The target is an ArsR family transcriptional regulator from the TACK group, possibly a single domain of it: MGFLAQWMPVPLEEIIVDLLRRRGGVVKDRELLTMLKAMLGDVSQRELIKALLKLELHDVVRVSNIKKNLRSVTLVKQEGG

The starting binder is a nanobody (VHH) of 116 residues: EVQLQASGGGLVQAGGSLRLSCAASRSTVRLYNMGWYRQAPGKQRELVASIIDERRIIYPDSVKGRFAISRDNAENTVYLQMNSLKPEDTAVYYCNTITEDLNIFWGQGTQVTVSS

Co-folded model of the target and the binder:
């Protein structure tokens, strides 16, 4: 059970994707965490990384290391159905 | 550069209702998210309600079914209808926003006091 997930009607992953789209498809994980805390309250780095790994498993995002403890998150465009 | 003005707080008896409002100073700025947080003495600030649009609204269990958030995009104003108030809801309530270009702004608090 992640942060706030039991009382949140919209999954964290959908909000992450929405934020990525609004940033033109690329955002640093640090910036994502800042925005998520402002929208959802107490969101941890661990919870964010867990959500990003789930999104990456489903080919929705790509996570690249920029340097130690800083990642770039890129929205993957999906081709044909 | 967005200034948020919160109002509507006050003293109310348990079981009562209050309606908070929070207006952004720059009506031409498009806002992505608006929300309400609260902080009671000695406690950390906690989310009360957050709204992106009518399909994407977030409440914690502590207020679910009692509080309703809404927004007026033409006036860049967010509202919080608080019903069935309890003494535990006593806190300073703060609004915030994330602008369309993803900058974060916080408003001044408004005191809500719920007496037994």
């Amino acid at each position: 059970m992640g942060f706030l997930a039991q009382w949140m009607p919209v999954p964290l992953e959908e909000i992450i994707v929405d934020l990525l789209r609004r940033r033109g498809g690329v955002v640093k994980d640090r910036e994502l965490l800042t925005m998520l805390k402002a929208m959802l309250g107490d969101v941890s780095q661990r919870e964010l990384i867990k959500a990003l790994l789930k999104l990456e498993l489903h080919d929705v995002v790509r996570v690249s290391n920029i340097k130690k403890n800083l990642r770039s998150v890129t929205l993957v465009k999906q081709e044909g159905g | 550069e967005v200034q948020l003005q919160a109002s509507g707080g006050g003293l109310v008896q348990a079981g009562g209702s209050l309606r908070l409002s929070c207006a952004a100073s720059r009506s031409t700025v498009r806002l992505y998210n608006m929300g309400w947080y609260r902080q009671a003495p000695g406690k950390q600030r906690e989310l009360v309600a957050s709204i992106i649009d009518e399909r994407r609204i977030i409440y914690p269990d502590s207020v679910k079914g009692r509080f309703a958030i809404s927004r007026d995009n033409a006036e860049n104003t967010v509202y919080l209808q608080m019903n069935s108030l309890k003494p535990e809801d006593t806190a300073v309530y703060y609004c915030n926003t994330i602008t369309e270009d993803l900058n974060i702004f916080w408003g001044q608090g408004t005191q809500v006091t719920v007496s037994s």

Numbering runs sequentially along each chain, not by an antibody scheme. The site is mostly helical, with hydrophobic target residues (I15, L19, M35, A38, M39, L40) alongside charged ones (D18, R22, R23). The binder meets it with all three CDR loops and framework residues Y37 and L47. Every structure and binding outcome here is computed, not measured.

## Candidate 1: position 33

The swap N33->G in CDR1 lowers predicted affinity. The binder's asparagine rests against target M39, whereas glycine has no side chain and makes no steady contact. Binder I52 picks up target I15, apparently too little to compensate here. The starting design remains the current lead.

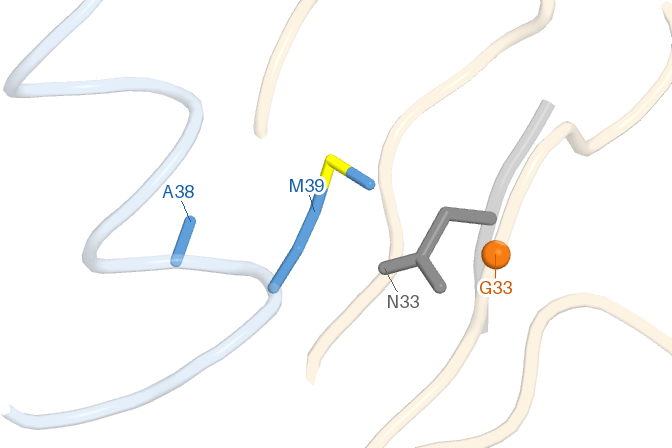
N33->G near target A38 and M39, with the old side chain gray, the new one orange and target residues blue. Here and below, any dashes link polar atoms that lie close in one sampled model; the text goes by what most predictions agree on, which may be fewer bonds.

## Candidate 2: position 98

With I98->L in CDR3, computed binding goes up. Isoleucine touches target M35, A38 and M39; leucine keeps only the methionines, while binder I58 gains target V10. Leucine branches farther from the backbone and may fit this hydrophobic patch more comfortably. This becomes the current lead.

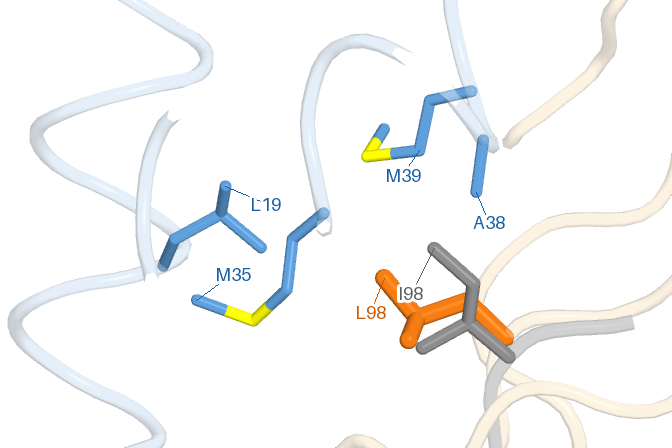
I98->L beside target L19, M35, A38 and M39.

## Candidate 3: positions 32, 58 and 102

Combining Y32->F, I58->F and L102->W makes the modelled interaction much weaker. Binder position 32 loses its hydrogen bond to target D18. Position 58 keeps target L40 but trades V10 for P11 and I15, and position 102 loses target R22. This candidate cannot show which swap is responsible, and none is kept.

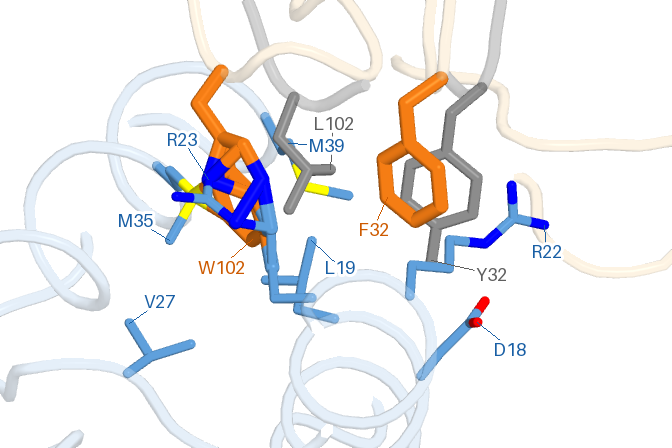
Y32->F and L102->W with target D18, L19, R22, R23, M35 and M39.

## Candidate 4: positions 33, 100 and 102

Predicted binding is improved by N33->G, E100->D and L102->W together. The pose shifts, and the tryptophan hydrogen-bonds to the backbone of target L19 while lying against L19, L20, R23, V27, E31, L32 and M35, a wider spread than leucine covers. Binder D100 keeps the salt bridge to target R22 and also packs against it, while G33 only grazes target M39.

Two of these swaps appear in earlier setbacks, so context evidently matters. All three enter the current lead, with no individual credit yet.

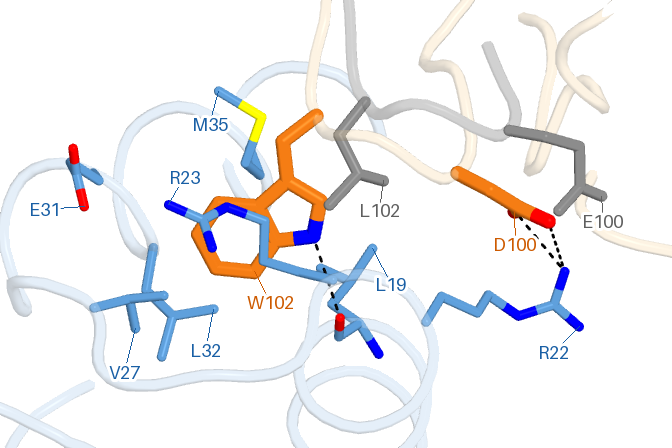
L102->W and E100->D among target L19, R22, R23, V27, E31, L32 and M35.

## Candidate 5: positions 32, 101 and 102

Y32->L, D101->S and W102->L send computed binding sharply down. No reliable pose emerges, so the new contacts are unknown. The swaps remove the binder's ring at target D18, L19 and R22 along with the broadly packed tryptophan, either of which could matter. Binder D101 has only a glancing contact with target R23 to lose.

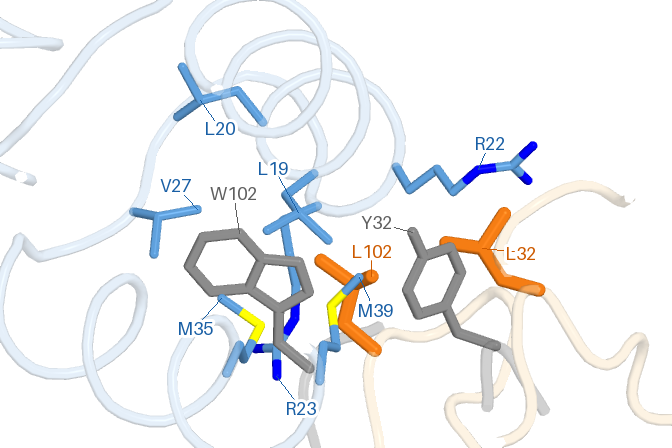
W102->L and Y32->L near target L19, L20, R22, R23, M35 and M39.

## Candidate 6: position 32

On its own, Y32->L is computed to be strongly unfavorable, and the binder cannot be placed with confidence. Leucine offers neither tyrosine's hydrogen bond to target D18 nor its flat ring against L19 and R22. Either loss could explain the result.

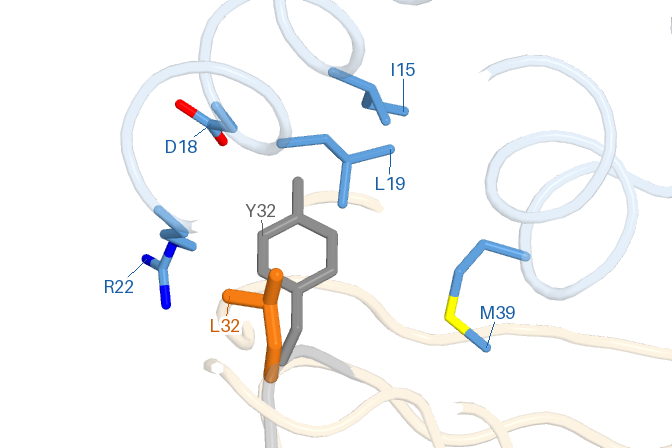
Y32->L laid onto the earlier pose, by target I15, D18, L19, R22 and M39.

## Candidate 7: position 32

Predicted affinity is higher with Y32->F. The hydrogen bond to target D18 disappears, but the ring still touches D18, L19 and R22 and now reaches I15 and M39. Set beside the leucine result, this suggests that the ring matters and the hydroxyl is dispensable among these partly hydrophobic neighbors. F32 joins the current lead.

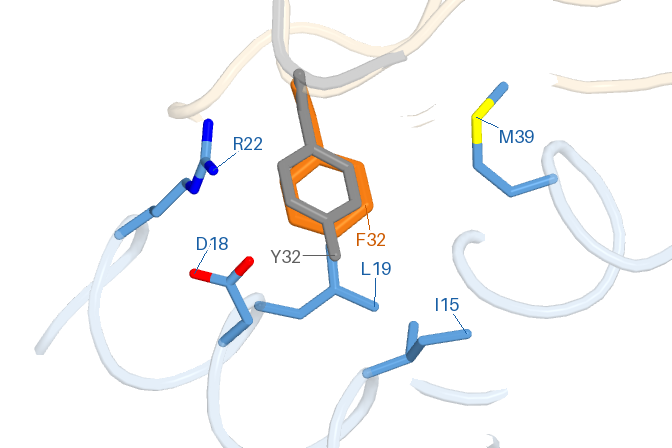
Y32->F amid target I15, D18, L19, R22 and M39.

## Candidate 8: position 102

The reversal W102->L greatly reduces predicted binding. Leucine reaches only target R23 and M35 and cannot replace the indole's hydrogen bond to the L19 backbone. Binder F32 also loses target I15, and binder I104 loses target M35. This single swap shows that the current lead depends on its tryptophan, probably for both breadth and a hydrogen-bond donor.

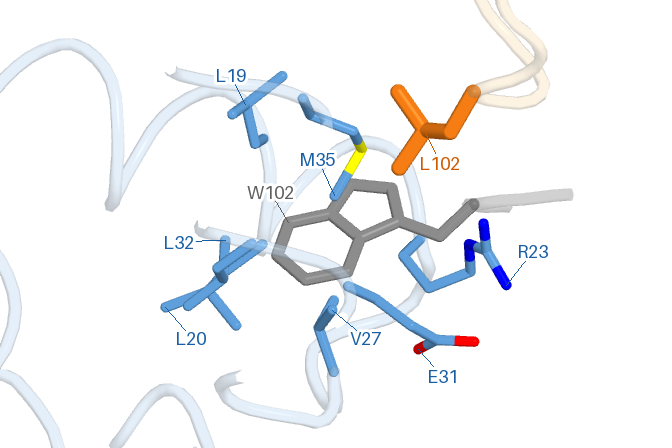
W102->L with target L19, L20, R23, V27, E31, L32 and M35.

## Candidate 9: position 35

After G35->N in CDR1, the modelled interaction is far weaker and no dependable pose remains. The binder's glycine only brushes target M39, but a residue with little contact can still be important for the room it leaves. Asparagine may crowd the methionine or disturb the nanobody's own packing.

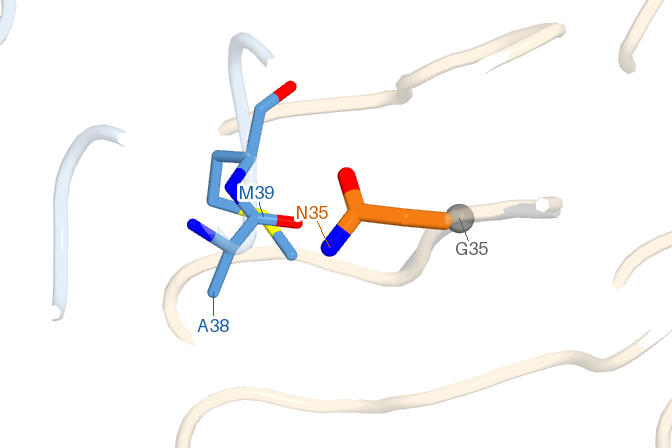
G35->N laid onto the earlier pose, near target A38 and M39.

## Candidate 10: position 32

Computed binding drops steeply with F32->K, leaving the pose uncertain. Lysine might seem a partner for target D18, but it would also bring positive charge near target R22 and remove the ring from I15, L19 and M39. That trade probably suits this patch poorly.

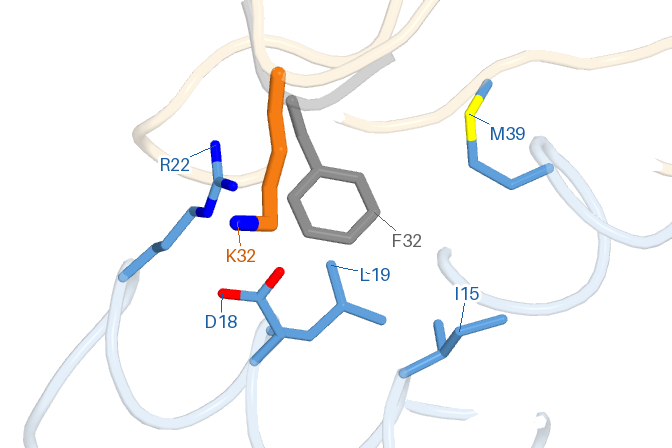
F32->K laid onto the earlier pose, by target I15, D18, L19, R22 and M39.

## Candidate 11: positions 31, 32 and 56

The set L31->F, F32->M and R56->I gives much lower predicted affinity. Binder position 31 skims target R22 before and after, and M32 retains only target L19 and R22. Binder I56 touches target I15 and removes a like-charge approach to R22, but gives up the salt bridge to D18.

Binder D53 now sits near the similarly negative target D18, and binder W102 loses its hydrogen bond. The lost ring and lost salt bridge are both plausible causes.

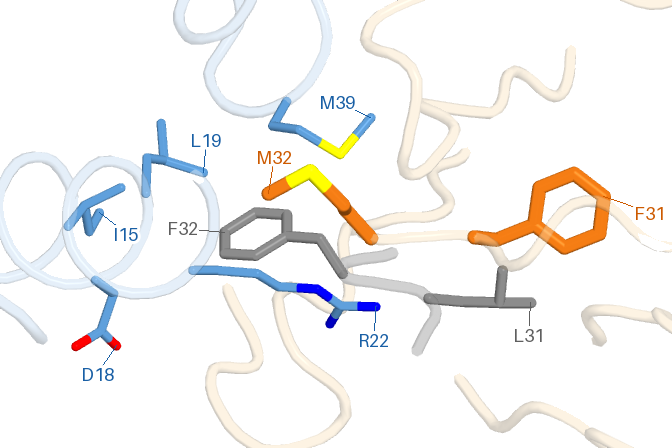
F32->M and L31->F beside target I15, D18, L19, R22 and M39.

## Candidate 12: positions 32, 35 and 96

F32->V, G35->T and N96->L are together computed to be highly unfavorable, with no trustworthy pose. Valine removes the binder's ring, threonine adds bulk near target M39, and leucine cannot make asparagine's hydrogen bond to the target A38 backbone. Their separate costs are unknown.

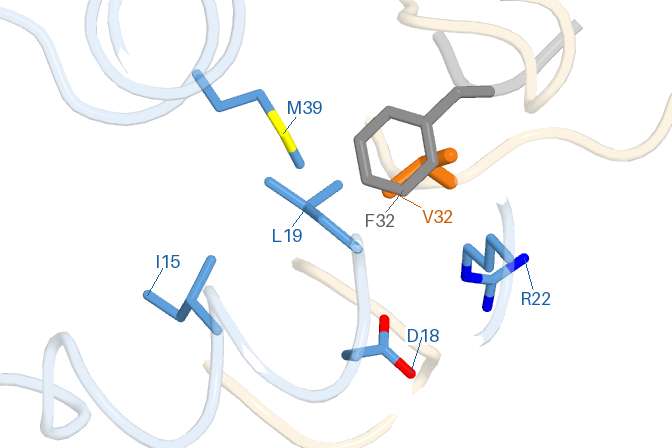
F32->V with target I15, D18, L19, R22 and M39.

## Candidate 13: positions 33, 98 and 104

With G33->N, L98->M and I104->G, predicted binding is greatly reduced, and the binder finds no clear placement. Glycine removes the side chain covering target T34, M35 and A38, while methionine is more flexible than the leucine against target M35 and M39. Asparagine at binder position 33, though preferred in the starting design, may fit the shifted pose less well. No swap is isolated.

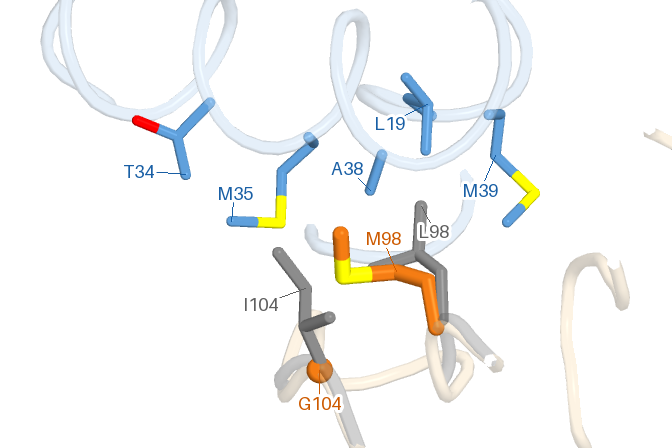
L98->M and I104->G laid onto the earlier pose, near target L19, T34, M35, A38 and M39.

## Candidate 14: position 52

The CDR2 swap I52->R weakens the modelled interaction severely, and no convincing pose is found. The binder's isoleucine makes a hydrophobic contact with target I15. Although target E14 and D18 are nearby, a long, charged arginine may simply not fit this spot.

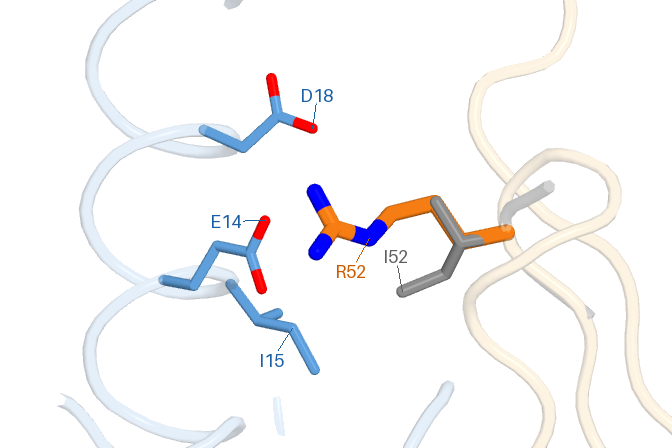
I52->R laid onto the earlier pose, by target E14, I15 and D18.

## Candidate 15: position 101

D101->E leaves predicted binding essentially unchanged. A faint contact with target R23 becomes a hydrogen bond from the binder's backbone. Binder W102 trades target E31 and L32 for G24 and V26, binder L98 gains target L19, and binder F32 loses target M39. These changes seem to balance, and the current lead keeps D101.

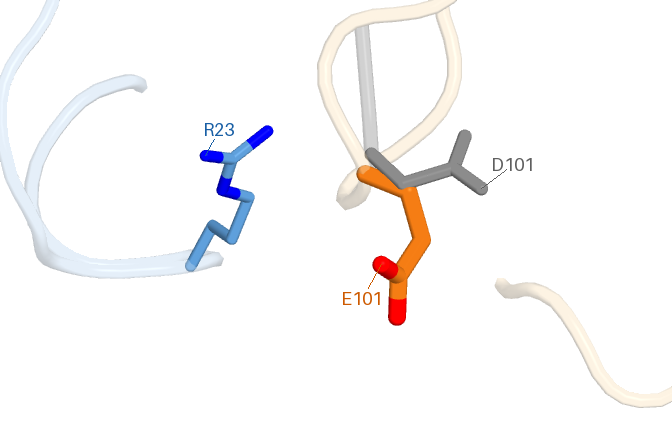
D101->E next to target R23.

## Candidate 16: position 101

Predicted affinity stays about level with D101->S. Like aspartate, serine hardly meets target R23, and nearby contacts shuffle without net benefit. Since both lengthening the side chain and removing its charge have little effect, this binder position appears peripheral. The swap is not carried forward.

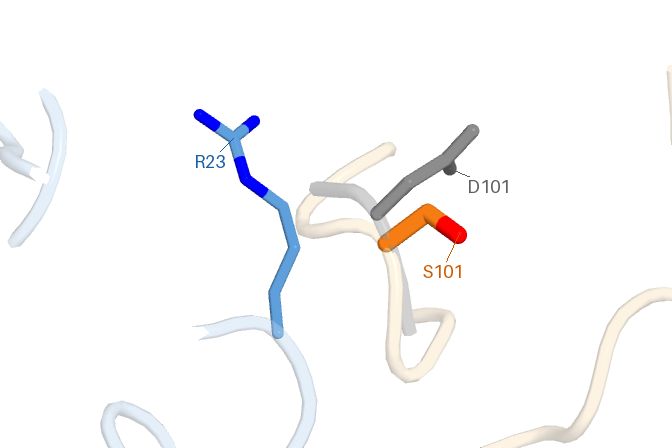
D101->S next to target R23.

## Candidate 17: positions 33, 50 and 104

Computed binding falls a long way with G33->Q, S50->G and I104->M, and the pose is unresolved. Glutamine adds bulk near target M39, and glycine removes the serine hydroxyl available to bond with that residue's backbone. Methionine changes the shape facing target T34, M35 and A38. Any of these could contribute.

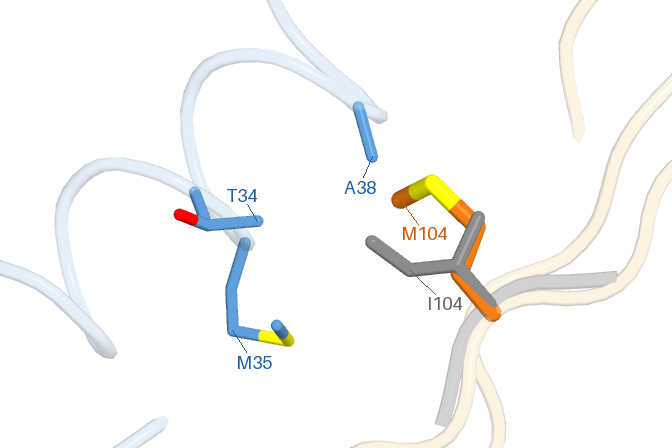
I104->M laid onto the earlier pose, near target T34, M35 and A38.

## Candidate 18: position 98

L98->F makes predicted affinity much lower. Phenylalanine touches the same target residues, M35 and M39, so its own contacts do not explain the drop. Binder F32 loses target I15, and packing against target M39 passes from binder S50 to I52, hinting that the larger ring displaces its neighbors.

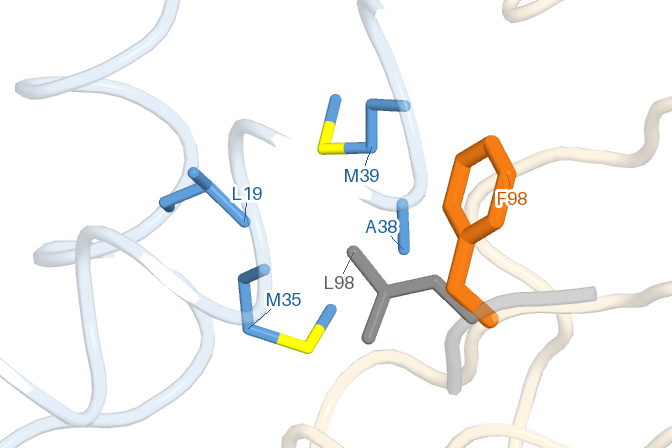
L98->F beside target L19, M35, A38 and M39.

## What this target wants

The best design overall is candidate 7, carrying Y32->F, N33->G, I98->L, E100->D and L102->W. Its predicted binding is far stronger than the starting design's, and its modelled interface is confident.

Its sequence is: EVQLQASGGGLVQAGGSLRLSCAASRSTVRLFGMGWYRQAPGKQRELVASIIDERRIIYPDSVKGRFAISRDNAENTVYLQMNSLKPEDTAVYYCNTLTDDWNIFWGQGTQVTVSS

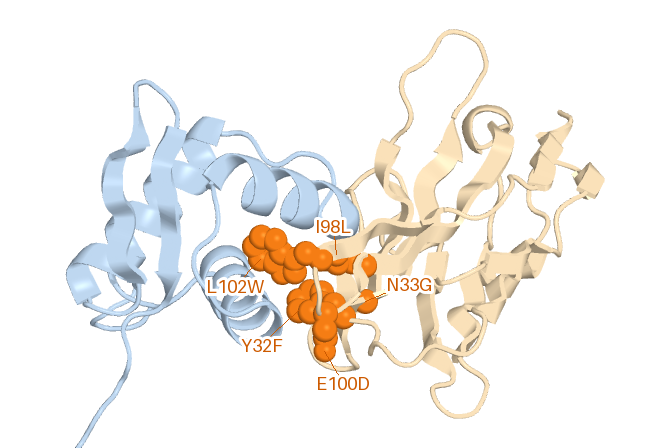
The final complex, with the target pale blue, the binder pale orange and side chains that differ from the start as orange spheres.

The predictions favor two aromatic anchors on the binder: phenylalanine at 32, against target I15, L19 and M39, and tryptophan at 102, spanning target L19 to M35 with a backbone hydrogen bond. They prefer leucine to isoleucine or phenylalanine at binder 98, and support keeping isoleucine at 52 and glycine at 35. Binder 101 tolerates aspartate, glutamate or serine, while the value of glycine at 33 seems to depend on context.

Other features of the best model are not tested individually. Binder R56 and D100 form salt bridges with target D18 and R22, and binder Y37, S50 and N96 hydrogen-bond to the target backbone from K37 to M39. Binder L47 and I58 cover target L40, and binder I104 covers target T34, M35 and A38.

The predictions argue against removing either aromatic anchor, putting positive charge at binder 32 or 52, or crowding target M39 from binder 35 or 98.